Scientist: The target is an RloB-like protein from bacteria: MEQRELNKEEEEKYFPLPSKSPKLKNDEGTREMGELYPFLISGGTNTERYYFTHINDTTKYKFNIRPEYFSDESNYTEAFPKRINEVLKTNNDVKIFCVFDWDTIYGDDAKLKKHNCFKKQFKKEVSNGTVIICPSMPSIEYWFLLHFKNNTSLLKNYGEVSQLLAPYLRPCFPNSSPNKLKKLLKSEKYVSNPQWVRNLCAEGRLEKAIQRAEENILKAEKENDLENQSYSYVYKIFQTDKHNETLKWIKWIKWILQFLALASCFFIMM

The starting design is a 77-residue minibinder: MIDFSSPDFEIMRQMLEPDGLKSLEELYERGKARFRQIEDVEDAEEYLRDYERELGDDATGRFNISALKEVIAEFKA

The two are predicted to dock like this:
Amino acid sequence: MEQRELNKEEEEKYFPLPSKSPKLKNDEGTREMGELYPFLISGGTNTERYYFTHINDTTKYKFNIRPEYFSDESNYTEAFPKRINEVLKTNNDVKIFCVFDWDTIYGDDAKLKKHNCFKKQFKKEVSNGTVIICPSMPSIEYWFLLHFKNNTSLLKNYGEVSQLLAPYLRPCFPNSSPNKLKKLLKSEKYVSNPQWVRNLCAEGRLEKAIQRAEENILKAEKENDLENQSYSYVYKIFQTDKHNETLKWIKWIKWILQFLALASCFFIMM
Amino acid sequence: MIDFSSPDFEIMRQMLEPDGLKSLEELYERGKARFRQIEDVEDAEEYLRDYERELGDDATGRFNISALKEVIAEFKA
């Protein structure tokens, strides 16, 4: 008889890990875990995690996905503190993106309180840009929709988003009614195949999604209108190259200041 | 080849029974599948040294060390 899936406690029991993680492969070749590669902590379902795995494997955008394994368990925002601390324990000068669906928090005072406690716990890391909170309202599927069309309306849940998204995904899904298309997007058998992500990103659609998400958020923030629309902060993950340039300049400036300090000490001693 | 009936794995077999798990071989193959995701043999050998140093005293550690050694051998084949 085949062995059932392990729960989290059993995973830790039977697959204990050393303190340092190894470098892992992807389909595009080997990748070193460098200080410039950001971490992505996924709080979503298999669909969310497969999307980012396929982005990592099929595009120029590279990041270290946490947790390192696939699981049927949902990844709760309560797990984020442990995963952030695990990354910070072994990594310096790192950027960590926390990705999660906002619809489960929206309208639930207990979950909002837990989210606010999480933000308070990491207030320093959020304010200095080490930790970047990337919610999608209602869910990651809204981010997928932005690959195909712009939207500034409030879509309150997965059902409303998936109705708009389904026509664009139909060519990637076999032999499907509209209701079956919604179910297939949730199916591990289908989403584990990278083709739907290749289709999302084809013909410049990823770059369009980034532009749409950013422009919509900047306008909504300026007009104090974010509460009245759907949005996705996932676009920030794809702007790491801009952040990496800033880090290079900061390191260069620190080196110059160290050199100038040494030169000043020499002149004083003369 | 690993002999899962070996006395060396008796502690692992005893740990599985209370959890209702039946197959050391299935668990071992899951471990190997995870280790095959390591970038290359050099990184796998470094990871093996960390495993041996940190977890070599535990039965579950030795079980996974054995799996990792097999994957390293696969990389070298």
């Amino acid at each position: 008889m085949e062995q059932r899936e392990l729960n989290k406690e059993e995973e830790e029991k039977y697959f204990p890990l050393p303190s340092k993680s190894p470098k892992l492969k992807n389909d595009e070749g080997t990748r070193e875990m460098g200080e410039l590669y950001p971490f992505l902590i996924s709080g979503g379902t298999n669909t969310e995690r497969y999307y980012f795995t396929h982005i990592n494997d099929t595009t120029k955008y590279k990041f270290n996905i946490r947790p390192e394994y696939f699981s049927d368990e949902s990844n709760y925002t309560e797990a984020f503190p442990k995963r952030i601390n695990e990354v910070l324990k072994t990594n310096n000068d790192v950027k960590i993106f926390c990705v999660f669906d906002w619809d489960t928090i929206y309208g639930d005072d207990a979950k909002l309180k837990k989210h606010n406690c999480f933000k308070k716990q990491f207030k320093k890391e959020v304010s200095n840009g080490t930790v970047i909170i990337c919610p999608s309202m209602p869910s990651i599927e809204y981010w997928f929709l932005l690959h195909f069309k712009n939207n500034t309306s409030l879509l309150k849940n997965y059902g409303e988003v998936s109705q708009l998204l389904a026509p664009y995904l139909r060519p990637c899904f076999p032999n499907s009614s509209p209701n079956k298309l919604k179910k297939l997007l949730k199916s591990e058998k289908y989403v584990s195949n990278p083709q739907w992500v290749r289709n999302l990103c084809a013909e410049g659609r990823l770059e369009k999604a980034i532009q749409r998400a950013e422009e919509n958020i900047l306008k909504a923030e300026k007009e104090n209108d974010l509460e009245n629309q759907s949005y996705s902060y996932v676009y920030k993950i794809f702007q790491t190259d801009k952040h990496n340039e800033t880090l290079k300049w900061i390191k260069w400036i620190k080196w110059i200041l160290q050199f100038l300090a040494l030169a000043s000490c020499f002149f004083i001693m003369m | 080849m690993i002999d899962f009936s070996s006395p060396d794995f008796e502690i692992m077999r005893q740990m599985l029974e209370p959890d209702g798990l039946k197959s050391l071989e299935e668990l071992y193959e899951r471990g190997k599948a995870r280790f095959r995701q390591i970038e290359d043999v050099e990184d796998a050998e470094e990871y093996l040294r960390d495993y041996e140093r940190e977890l070599g005293d535990d039965a579950t550690g030795r079980f996974n060390i054995s799996a990792l050694k097999e994957v390293i051998a696969e990389f070298k084949a």

How does it sit on the target?

Colleague: It has no reliably predicted placement. All structures and binding effects here are computed, not measured.

Scientist: Are the binder mutations R to K at position 30 and I to V at position 38 likely to reinforce the interaction?

Colleague: No, they likely undermine it, so the starting design remains our reference. Position 30, in helix 2, keeps its positive charge, while position 38, in a loop, gets a smaller hydrophobic side chain. Without a dependable pose, contacts cannot explain the loss.

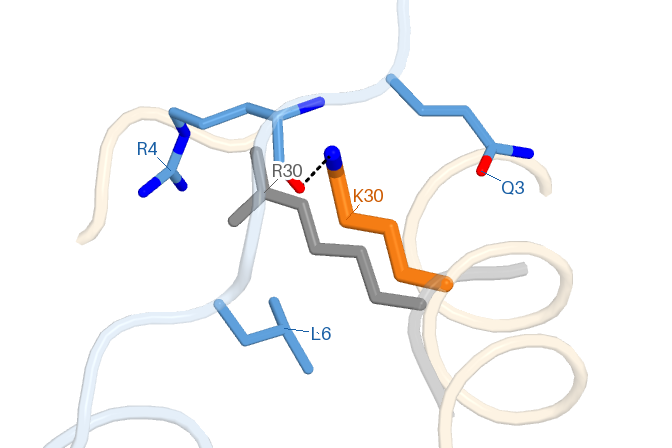
R to K at binder position 30, with the old side chain gray, the new one orange and target Q3, R4 and L6 blue. Dashes in these pictures mark polar contacts in a single prediction; the discussion ignores those that don't recur across predictions.

Scientist: Is the mutant with L to V at position 27 and N to W at position 64 an improvement?

Colleague: No, it is a predicted regression. Helix 2 gains valine, generally a poorer helix former than leucine, and helix 4 gains a bulky ring. Either might hurt, but the placement is still uncertain.

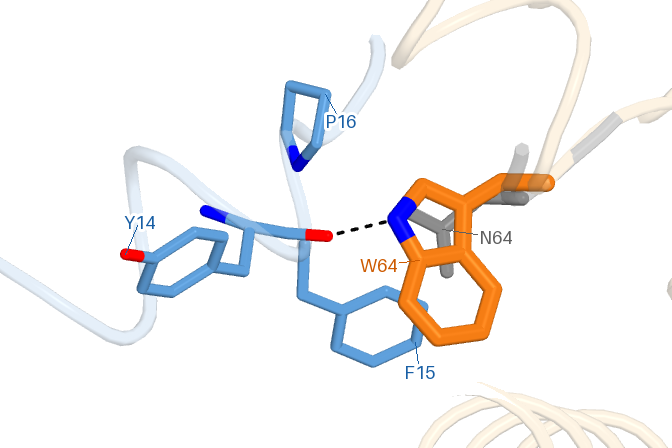
N to W at binder position 64, with target Y14, F15 and P16.

Scientist: Would F to T at position 75 disrupt binding?

Colleague: No, predicted binding looks undisturbed. Helix 4 trades an aromatic side chain for a small polar one, with no trustworthy contacts to compare. The reference keeps F75.

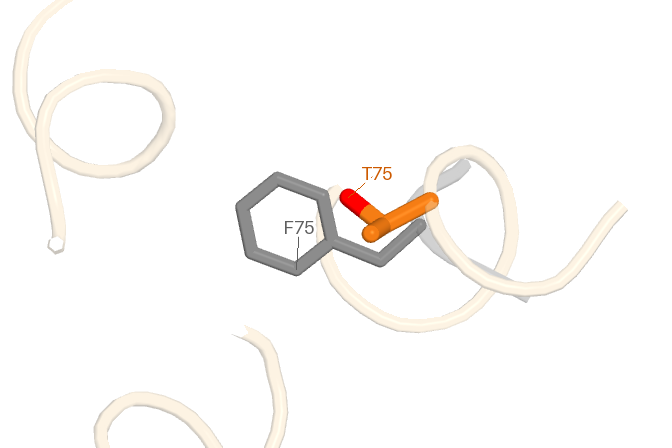
F to T at binder position 75, with no target residue near enough to draw.

Scientist: Are L to Y at position 16 and L to V at position 55 likely to strengthen the interaction?

Colleague: No, they are expected to weaken it. Helix 1 gets a larger, more polar side chain and helix 3 a shorter one. The pose stays unresolved, and so does the cause.

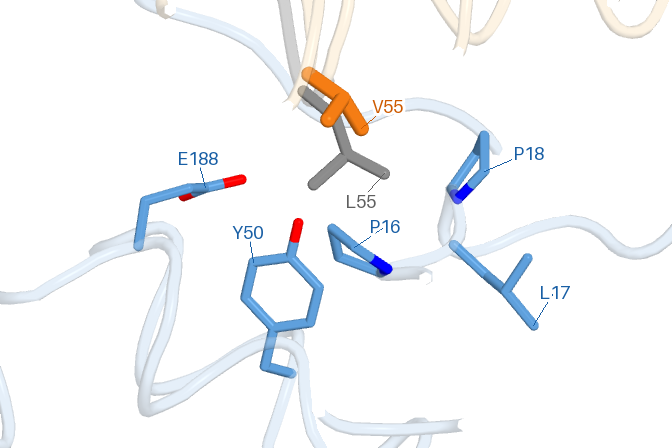
L to V at binder position 55, with target P16, L17 and P18.

Scientist: Do E to P at position 39 and L to R at position 55 improve binding?

Colleague: No, computed binding regresses. Proline restricts the loop and removes a backbone hydrogen-bond donor, while arginine puts a charge in place of a hydrophobic group. There is no firm pose to show which matters.

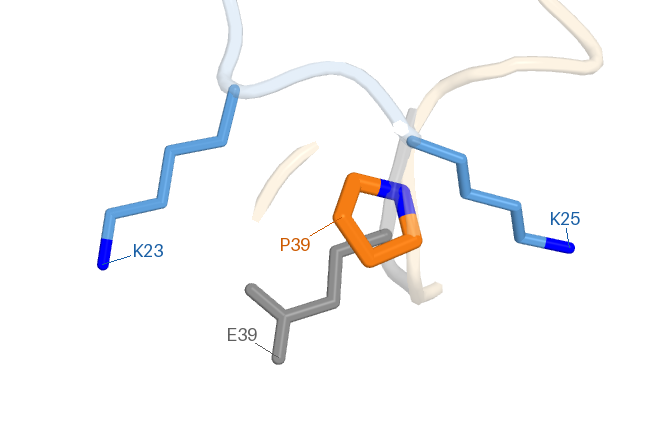
E to P at binder position 39, with target K23 and K25.

Scientist: Would P to V at position 18 and E to V at position 39 disrupt binding?

Colleague: No, they enhance predicted binding, and this mutant becomes the reference. A credible pose now emerges. The binder's V39 forms a backbone-to-backbone hydrogen bond with target K23 and rests against target K23, L24 and K25. Valine plausibly suits leucine and the hydrocarbon stems of the lysines. The binder's V18 makes no consistent contact, though removing proline might steady helix 1. Neither mutation can take the credit alone.

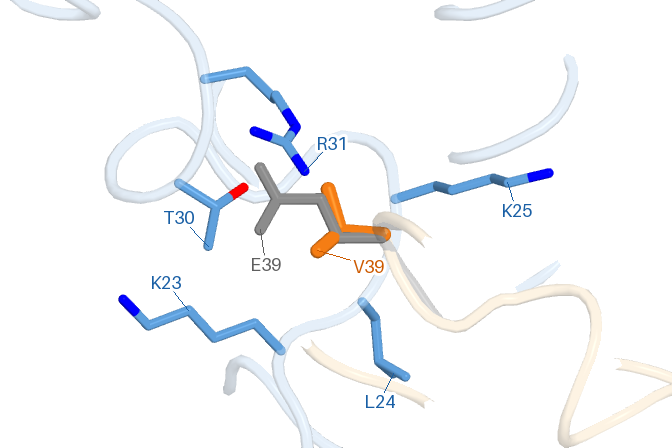
E to V at binder position 39, with target K23, L24 and K25.

Scientist: Is the interaction likely to be reinforced by S to Y at position 23 and N to W at position 64?

Colleague: No, it is likely to be severely undermined. In the reference, the backbone of loop residue S23 hydrogen-bonds to target Q3, and the binder's N64 bonds to the backbone of target Y14. The mutant loses its defined pose, perhaps because large rings fit poorly where small polar residues sit.

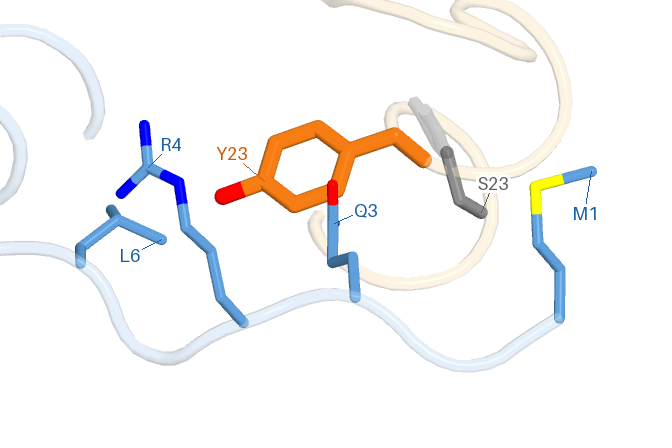
S to Y at binder position 23, with target Q3, R4 and L6.

Scientist: Is V to E at position 39, with N to S at position 64, an improvement?

Colleague: No, it is a large predicted regression, and the placement becomes uncertain. Glutamate might seem a good partner for target K23 and K25, but it may give up valine's packing. Serine may also be too short to reach the backbone of target Y14, so the blame cannot be assigned.

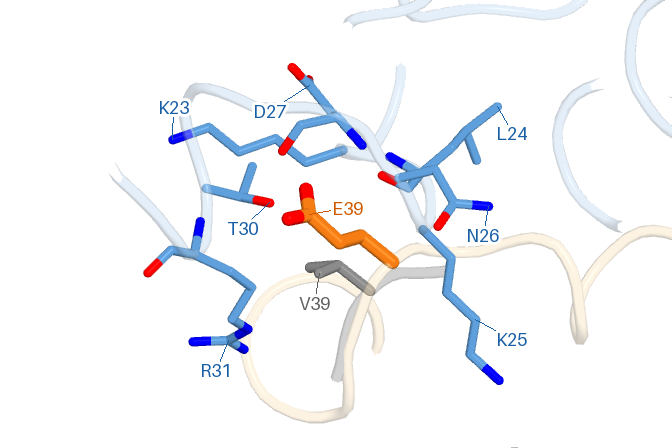
V to E at binder position 39, with target K23, L24 and K25.

Scientist: Would E to Y at position 26 and D to Y at position 50 disrupt binding?

Colleague: Yes, modelled binding is badly disrupted. The binder's E26, in helix 2, touches target Q3 and K189 and hydrogen-bonds to the Q3 backbone. Its D50, in helix 3, lies against target P18. Replacing E26 removes a like charge near target E2, yet no clear pose survives. The tyrosines may be too bulky.

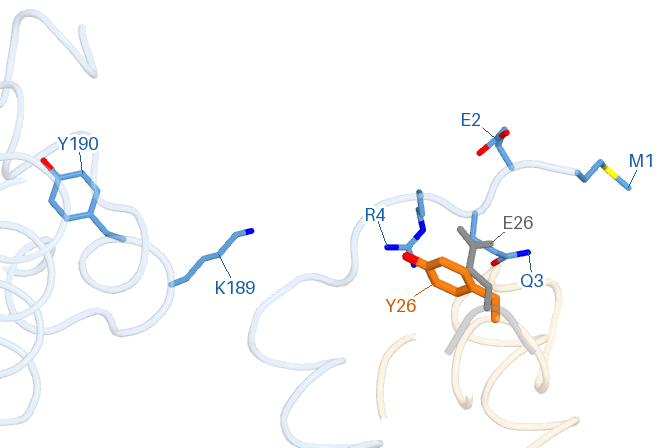
E to Y at binder position 26, with target E2, Q3 and K189.

Scientist: Is K to L at position 22 likely to reinforce the interaction?

Colleague: No, it likely leaves it as is, so the reference keeps K22. This loop lysine touches target M1 and bonds through its backbone to target Q3, whereas leucine only grazes target E2. Those lysine contacts apparently add little.

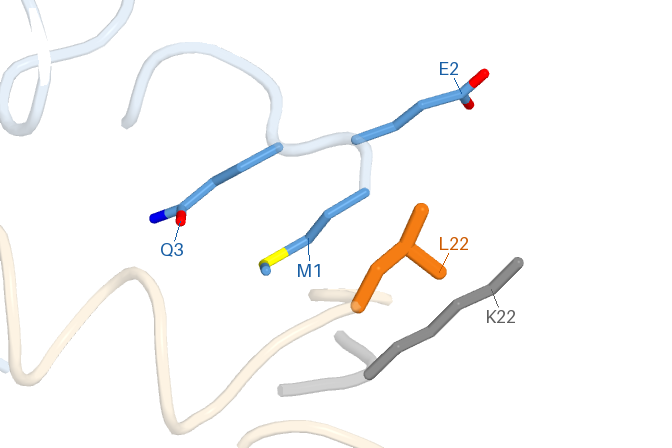
K to L at binder position 22, with target M1, E2 and Q3.

Scientist: Does the mutant with R to K at position 36 and L to Q at position 55 bind better?

Colleague: No, it is predicted to bind far worse, without a settled pose. The binder's R36, in helix 2, bonds to target K25 through its backbone, which lysine could also do. Its L55 nestles against target P16, L17 and P18. Polar glutamine may suit that hydrophobic patch poorly, though its effect is not isolated.

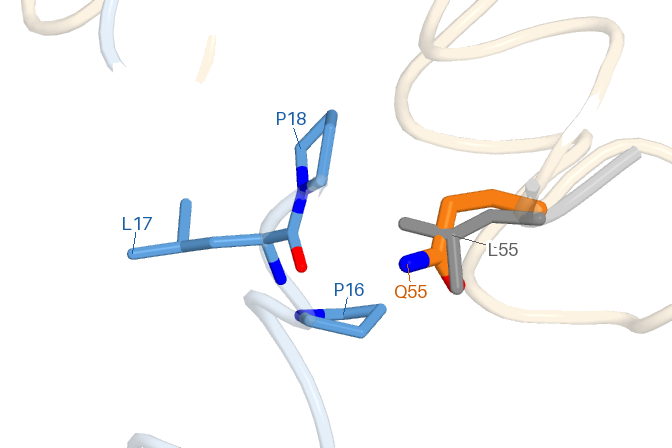
L to Q at binder position 55, with target P16, L17 and P18.

Scientist: Would D to S at position 58 and A to V at position 59 disrupt binding?

Colleague: No, they greatly enhance predicted binding, and both enter the reference. Neither old residue has a lasting contact. Now S58, in a loop, meets target N56, while V59, in helix 4, presses against target D57 and hydrogen-bonds to it through the binder's backbone. Removing a negative charge near D57 may help, as may valine's larger surface.

Elsewhere, the binder's Q14 gains a hydrogen bond to target R198, and its M15 reaches target T58. Its R30 trades packing against target F15 for a bond to the backbone of target Q3, and its K22 leaves target M1. The benefit may therefore be spread across the interface.

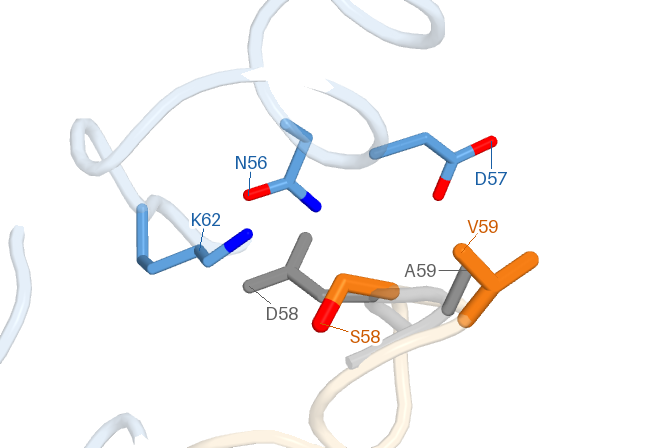
D to S at binder position 58 and A to V at position 59, with target N56, D57 and K62.

Scientist: Is I to L at position 38 likely to strengthen the interaction?

Colleague: Yes, it is expected to, and L38 joins the reference. Both side chains lie against target P22, so that contact alone does not explain the gain. Leucine's different branching may adjust the fit: the binder's A33 now touches target F259, while its Y47 loses contact with target S21.

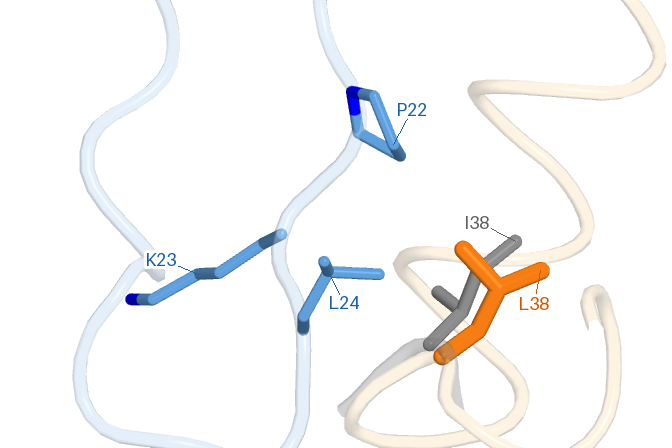
I to L at binder position 38, with target P22, K23 and L24.

Scientist: Are E to Q at position 54 and L to K at position 55 an improvement?

Colleague: No, predicted binding falls steeply and the pose becomes unreliable. In helix 3, E54 hydrogen-bonds to both the side chain and backbone of target S19 and touches target P18 and Y37. The binder's L55 covers target P16, L17, P18, Y37 and K62. Glutamine may weaken those bonds, and lysine would bring charge onto a largely hydrophobic patch beside another lysine.

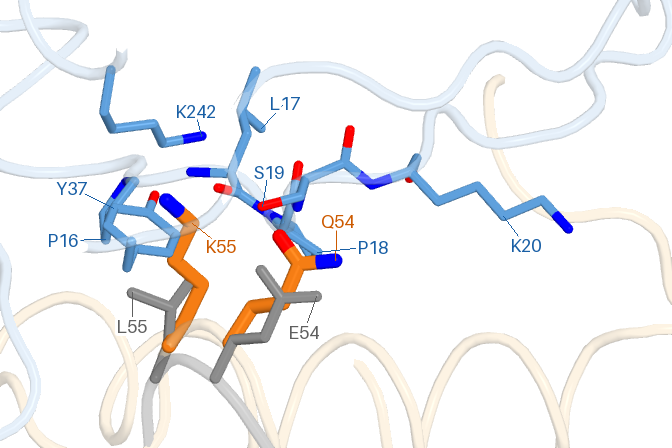
E to Q at binder position 54 and L to K at position 55, with target P16, L17, P18, S19 and Y37.

Scientist: Which design is best overall?

Colleague: The one carrying V18, L38, V39, S58 and V59. It has a confidently modelled interface and far better predicted binding than the start: MIDFSSPDFEIMRQMLEVDGLKSLEELYERGKARFRQLVDVEDAEEYLRDYERELGDSVTGRFNISALKEVIAEFKA

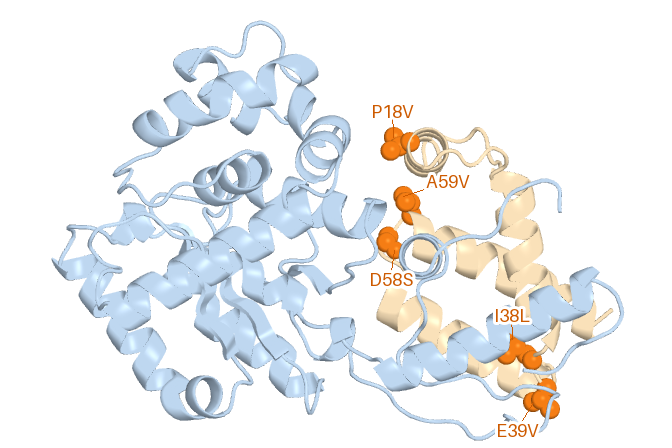
The final complex, with the target pale blue, the binder pale orange and side chains that differ from the start as orange spheres.

Scientist: What does this target want from a binder?

Colleague: The predictions favor hydrophobic side chains along the target's long loop: binder L55 against P16 to P18, L38 against P22, and V39 against K23, with its backbone free to hydrogen-bond. They also favor small, uncharged S58 and V59, as a pair, beside target N56 and D57. In the final model, binder M15 and L27 pack against target Y14, and binder R34 and F35 against target W255, though their individual contributions are unknown.

Polar partners complete the fit: binder E54 for target S19, N64 for the backbone of target Y14, E26 for target Q3, and acidic E46 and D50 for target R31. The predictions argue against bulky aromatics at binder positions 23, 26, 50 and 64, glutamate or proline at 39, and shorter, polar or charged replacements for L55, although each warning rests on paired mutations.